Designing a nanobody against a DUF493 protein

The target is a DUF493 domain-containing protein from Spirochaetota.

Target sequence: MIPGLTSDTIEFPVSYTLKVIMETSKGDENNINFITEVLIAMNIPFSNWSKKKSGEGKYTSYSVDITVETLIILRLLYTEIKANPDVKFAI

Starting nanobody, numbered sequentially along the chain: QVQLVETGGGLVQPGGSLKLSCAASGSVSIISLMGWYRQAPGKQRELVATMISSGGTESEDSVKGRFTISRDNAKNTVYLQMNSLKPEDTAVYYCNARNRYDPNEKYWGQGTQVTVSS

This is the structural model for those sequences.
């Protein structure tokens, strides 16, 4: 998890696990398709999906390994992910 | 194939403005991410501002508030409005586009020189 860090503390390209916490009610297919479409639209390679329900089951955490080329792309990724009202957190 | 043509570069005094244009042609429906890079002498090419097809944008901290990326979908053209130009903005500016379906396929324009000097 590296959102909000400056380029002088991170070397790019950076590979890490993106975690997106979303409302469970829309279903995994809907939620994963949303995240996937953002990654494809931003030309961000991704692999190794996993999921885990949060606490009382209201939220599901989706995890995917990604590689991001620059801080600018990283910032835009989080802006686009967080624009979906079903996203609780992205880390 | 996608072809990109940059225009709008030139010589300008510090504090001045320029508007760069990047016209895309060919298989434009495959374009997912477009952006402006710059390369100053002796430096690596760096991403300055980018825009995804849905309209989201982001820019480098050093140009925030001064540079604005935008597009005209009818013309398949992306712009970089550059205001309050500084000598450190001097570089060749390149338009870049990415293929939505093939991450190894990147398209570059020829570049346009921007020189900020008194």
């Amino acid at each position: 998890m590296i959102p909000g860090l400056t380029s002088d503390t991170i070397e790019f390209p950076v590979s890490y696990t993106l975690k997106v916490i979303m409302e469970t009610s829309k279903g995994d297919e809907n939620n994963i398709n949303f995240i996937t479409e953002v990654l494809i639209a931003m030309n961000i390679p991704f692999s190794n999906w996993s999921k885990k329900k949060s606490g009382e089951g209201k939220y599901t955490s989706y995890s995917v390994d990604i590689t991001v080329e620059t801080l600018i792309i990283l910032r835009l990724l989080y802006t686009e992910i967080k624009a979906n009202p079903d996203v609780k957190f992205a880390i | 194939q996608v072809q990109l043509v940059e225009t709008g570069g030139g010589l300008v005094q510090p504090g001045g403005s320029l508007k760069l244009s990047c016209a895309a042609s060919g298989s434009v429906s495959i374009i997912s991410l477009m952006g402006w890079y710059r390369q100053a002498p002796g430096k690596q090419r760096e991403l300055v501002a980018t825009m995804i097809s849905s309209g989201g944008t982001e820019s480098e901290d050093s140009v925030k508030g001064r540079f604005t990326i935008s597009r005209d979908n009818a013309k398949n053209t992306v712009y970089l409005q550059m205001n309050s130009l500084k000598p450190e903005d001097t570089a060749v500016y390149y338009c870049n586009a990415r293929n939505r379906y093939d991450p190894n396929e990147k398209y570059w324009g020829q570049g346009t020189q921007v020189t900020v000097s008194s």

All structures and outcomes described here are computed predictions, not laboratory measurements.

Q: What does the substitution S32N do in the binder's CDR1?

A: It comes out far behind the starting design in the prediction. Like serine, asparagine rests against target A41, and it adds a hydrogen bond to that residue's backbone, while binder L33 reaches target I73. These gains do not explain the setback. S32 stays.

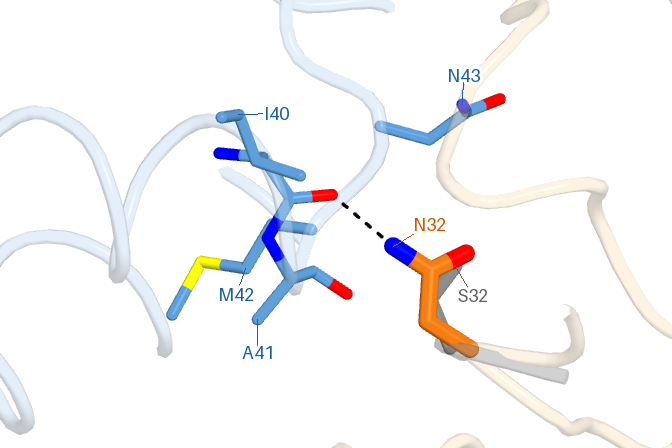
S32N beside target I40, A41, M42 and N43, with the old side chain gray, the new one orange and the target's residues blue. Here and below, any dashes link polar atoms that lie close in one sampled model; the text goes by what most predictions agree on, which may be fewer bonds.

Q: How does R98G in CDR3 fare?

A: The calculation favors it, making this the best design so far. Glycine gives up arginine's salt bridge to target E69 and hydrogen bond to target N43. Elsewhere, binder L33 gains a backbone hydrogen bond with target A41 and contact with I73, and binder P103 meets target P45. Removing the long side chain may let the neighboring loops settle closer.

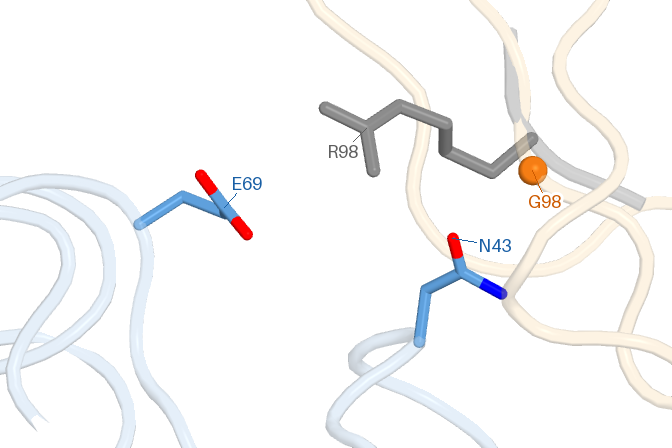
R98G near target N43 and E69.

Q: With G98 kept, what if E58D shortens an acidic side chain in CDR2?

A: Predicted binding is about the same, so E58 stays. Aspartate still lies against target I72 and L76, and trades packing on R75 for a salt bridge. The backbone of binder S59 also bonds to R75, but binder E60 loses target I72. The gains and losses may cancel.

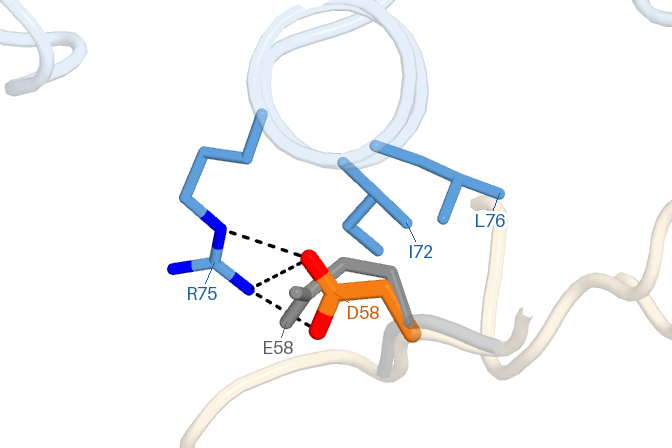
E58D with target I72, R75 and L76.

Q: What about T57P, E58Q and S59L together in CDR2?

A: They are strongly disfavored by the calculation and are dropped. Binder E58 had rested on target I72, R75 and L76, with its neighbors only grazing that helix. The new design has no reliable placement. Proline may distort the backbone, or the lost charge near R75 may matter, but neither is tested alone.

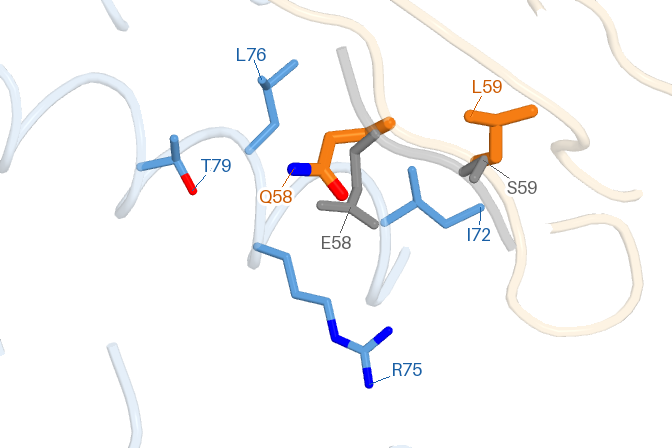
E58Q and S59L beside target I72, R75, L76 and T79.

Q: What happens with I52L in CDR2 plus R100V and P103V in CDR3?

A: This design comes out ahead in the prediction, and all three are carried forward. Binder L52 keeps target A41, M42 and E80 and adds L76, while binder V103 touches target N43 as well as P45. Binder V100 loses the salt bridge to target E37, and binder L33 leaves target I73. Better nonpolar packing plausibly outweighs these losses, though no single substitution can take the credit.

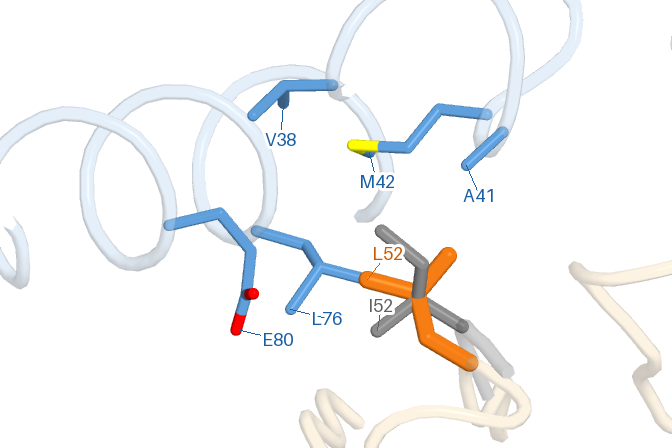
I52L among target V38, A41, M42, L76 and E80.

Q: Suppose G56S in CDR2 accompanies the reversions V100R and V103P?

A: The set is predicted to impair binding and is not kept. Binder S56 hydrogen-bonds to target E80, R100 regains target E37, and binder K106 bonds to target N43. However, P103 loses valine's packing against target N43 and P45. Extra polar contacts appear insufficient here, and the responsible substitution is unclear.

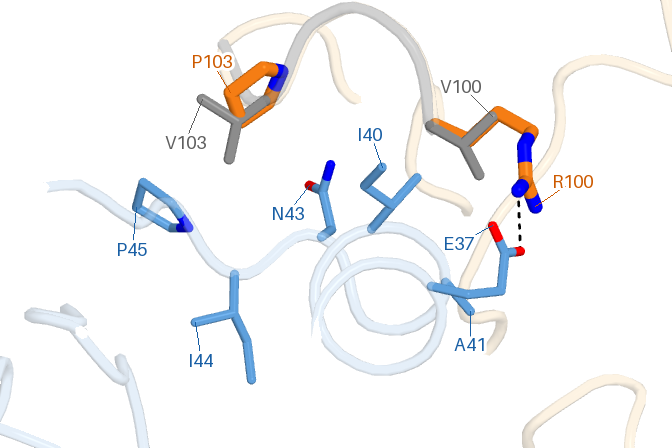
V100R and V103P with target E37, I40, N43 and P45.

Q: How do G56R, G98L and V103T compare with the best design so far?

A: They fall far behind in the prediction, with no dependable bound structure. Both glycines had sat close to the target, G56 by its L76 and E80 and G98 by its N43, so large replacements may crowd the interface. Threonine also puts a polar group where valine met target P45.

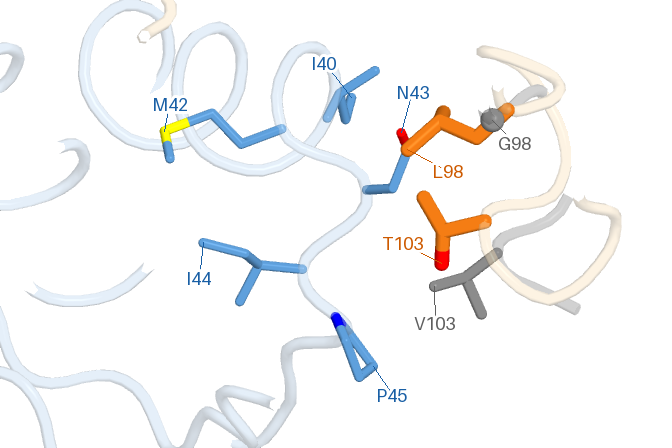
V103T and G98L laid onto the earlier design's pose, near target I40, M42, N43 and P45.

Q: What does G56N do by itself?

A: The calculation strongly disfavors it, and G56 stays. Where glycine only brushed the target, asparagine lies against target T79 and hydrogen-bonds to E80, as does binder S54. These contacts look suitable and do not account for the result.

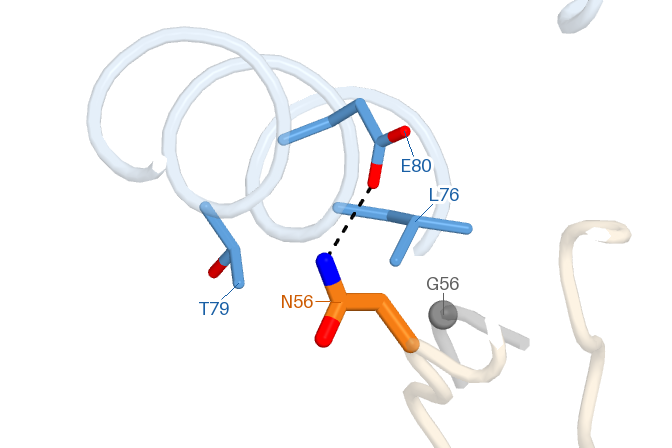
G56N beside target L76, T79 and E80.

Q: And a hydrophobic residue in CDR1, S32I?

A: It is predicted to impair binding severely. Serine had fitted against target A41, whereas the isoleucine design cannot be placed with confidence. Its branched, nonpolar side chain may fit this spot poorly.

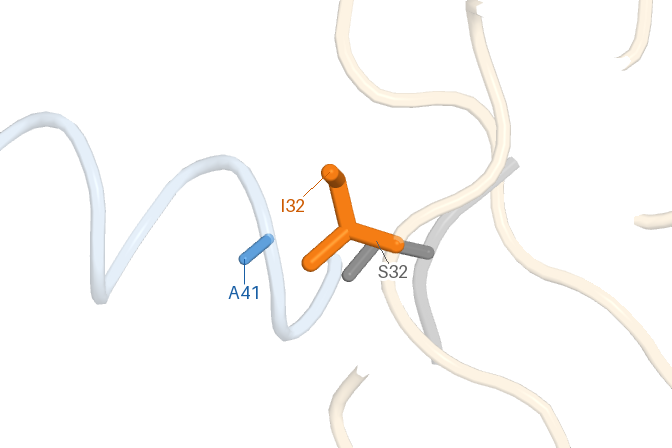
S32I next to target A41.

Q: What if L52A trims the CDR2 leucine?

A: The design comes out behind in the prediction, so L52 remains. Alanine retains target L76 and E80 but no longer reaches A41 and M42. New contacts from binder L33, S54 and K106 do not compensate, suggesting that leucine's reach across this largely nonpolar patch matters.

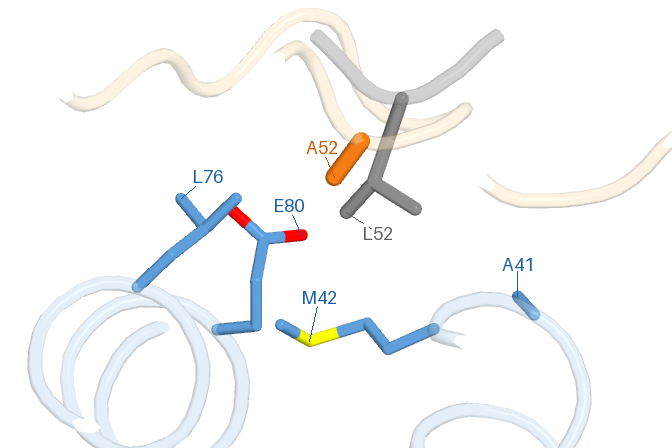
L52A with target A41, M42, L76 and E80.

Q: What follows from L52F, S59V and G98E?

A: Predicted binding drops sharply, and no convincing complex emerges. Phenylalanine may be too large for leucine's place by target M42 and L76, and glutamate adds bulk and charge near target N43. Binder S59 had hardly touched target I72. The effects cannot be separated, and none is kept.

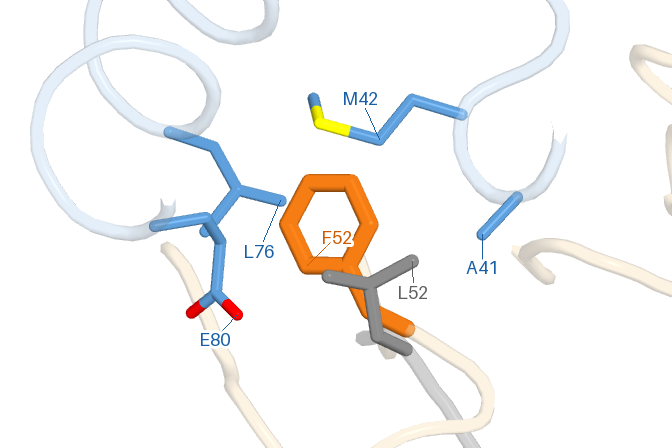
L52F laid onto the earlier design's pose, among target A41, M42, L76 and E80.

Q: How about L33F, E58P and G98Y, one in each CDR?

A: The calculation puts this design far behind, leaving its position uncertain. Binder L33 had lain against target M42 and bonded to the backbone of A41, and binder E58 had covered target I72, R75 and L76. Aromatic rings may obstruct that close approach, and proline may bend CDR2.

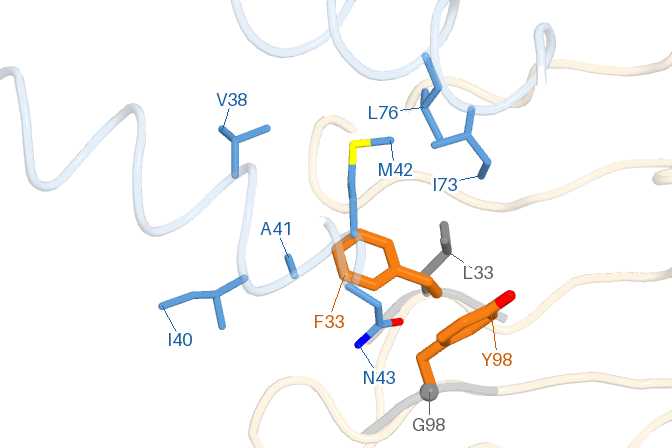
L33F and G98Y laid onto the earlier design's pose, near target A41, M42, N43 and I73.

Q: What if S32G and L33V shrink CDR1 while G98F enlarges CDR3?

A: The combination is heavily disfavored by the calculation and yields no trustworthy arrangement. The smaller residues may lose packing on target A41 and M42, while phenylalanine may crowd target N43. The best design so far is unchanged.

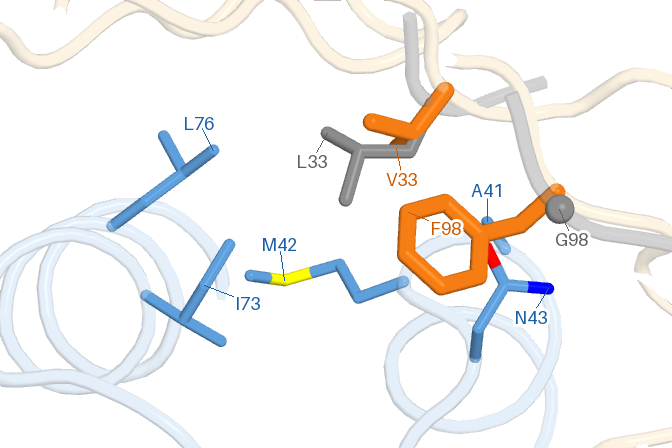
L33V and G98F laid onto the earlier design's pose, near target A41, M42, N43 and L76.

Q: What happens when S32N and G56N are combined with T57S?

A: Together they are predicted to improve binding, giving a new best design so far. Binder N32 rests on target A41, now without its earlier hydrogen bond. Binder N56 meets target T79 and, along with binder S54, bonds to target E80. Binder S57, like threonine, only grazes target L76. Each asparagine alone was strongly disfavored, although S32N was tried on the starting design. The effects seem to depend on context, and the contacts do not explain the reversal.

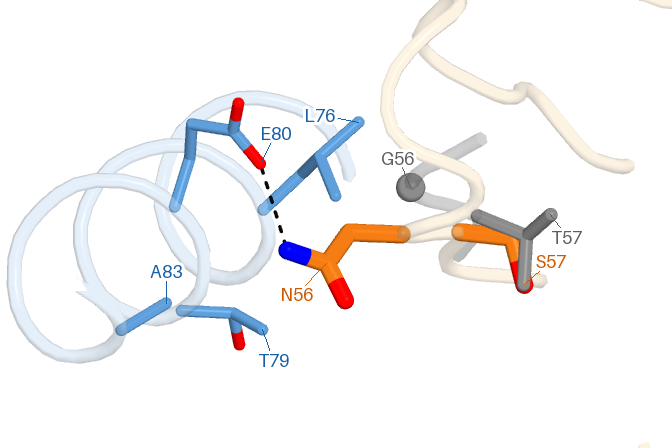
G56N and T57S beside target L76, T79, E80 and A83.

Q: With those three kept, what does V103P do alone?

A: The prediction is essentially level, and V103 stays. Proline lies against target N43 and P45 just as valine does, so either compact nonpolar residue seems to serve in this setting.

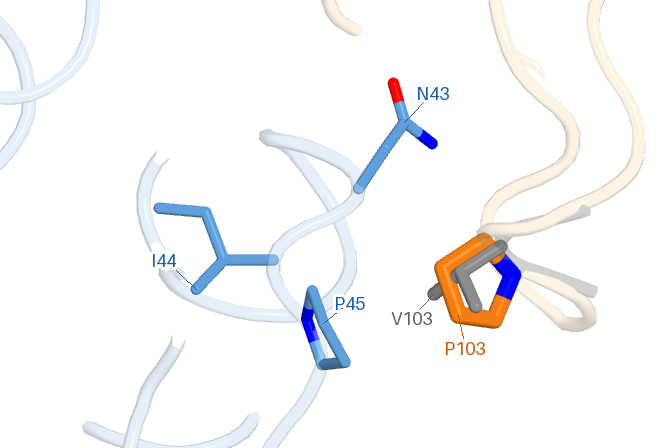
V103P with target N43, I44 and P45.

Q: How do L52I, N56D and S59R in CDR2 fare?

A: They come out far behind in the prediction, with no reliable binding geometry. Aspartate would put a negative charge where asparagine bonded to target E80, which may cause repulsion. Isoleucine may lose leucine's reach to target L76, and arginine adds bulk near target I72. No single cause is isolated.

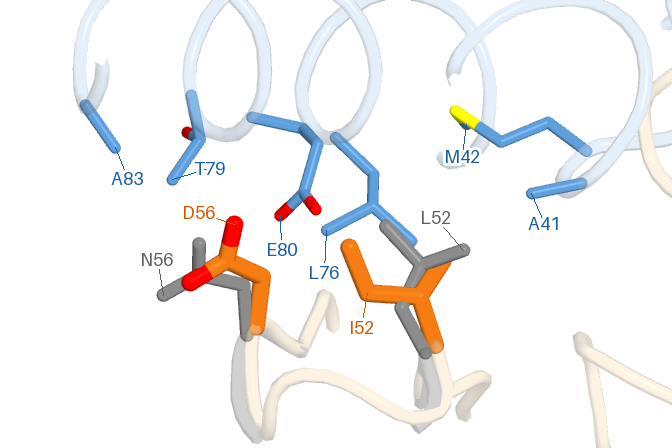
L52I and N56D laid onto the earlier design's pose, near target M42, L76, T79 and E80.

The best design overall carries S32N, I52L, G56N, T57S, R98G, R100V and P103V. It comes out far ahead of the start in the prediction, with a confidently modelled interface.

Final sequence: QVQLVETGGGLVQPGGSLKLSCAASGSVSIINLMGWYRQAPGKQRELVATMLSSGNSESEDSVKGRFTISRDNAKNTVYLQMNSLKPEDTAVYYCNAGNVYDVNEKYWGQGTQVTVSS

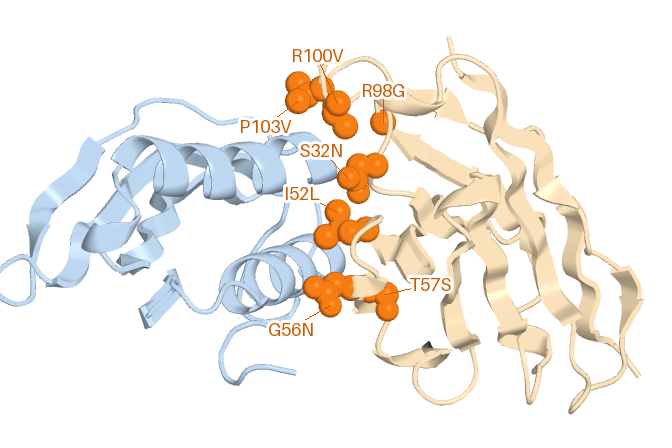
The final complex, with the target pale blue, the binder pale orange and side chains that differ from the start as orange spheres.

Against this target, the predictions favor medium-sized aliphatic side chains on the helical surface: binder L33 on target M42, L47 on target I72 and I73, and L52 spanning target A41, M42, L76 and E80. Backbone hydrogen bonds join binder L33 to target A41, and binder G98 and N99 to target N43. In CDR3, glycine is preferred at 98, valine at 100 meets target I40, and valine or proline at 103 covers target P45.

Around this core, the calculation accepts either acid at binder 58, near target R75, which pairs with binder D61. Binder S54 and N56 offer neutral hydrogen-bond partners to target E80, but N56 is favored only in the company of N32 and S57. The predictions argue against alanine at 52 and isoleucine at 32. Less certainly, because these came in combinations, they argue against bulk at 98, aromatics at 33 or 52, proline at 57 or 58, and charge at 56. An added hydrogen bond or salt bridge is not by itself a sign of better predicted binding.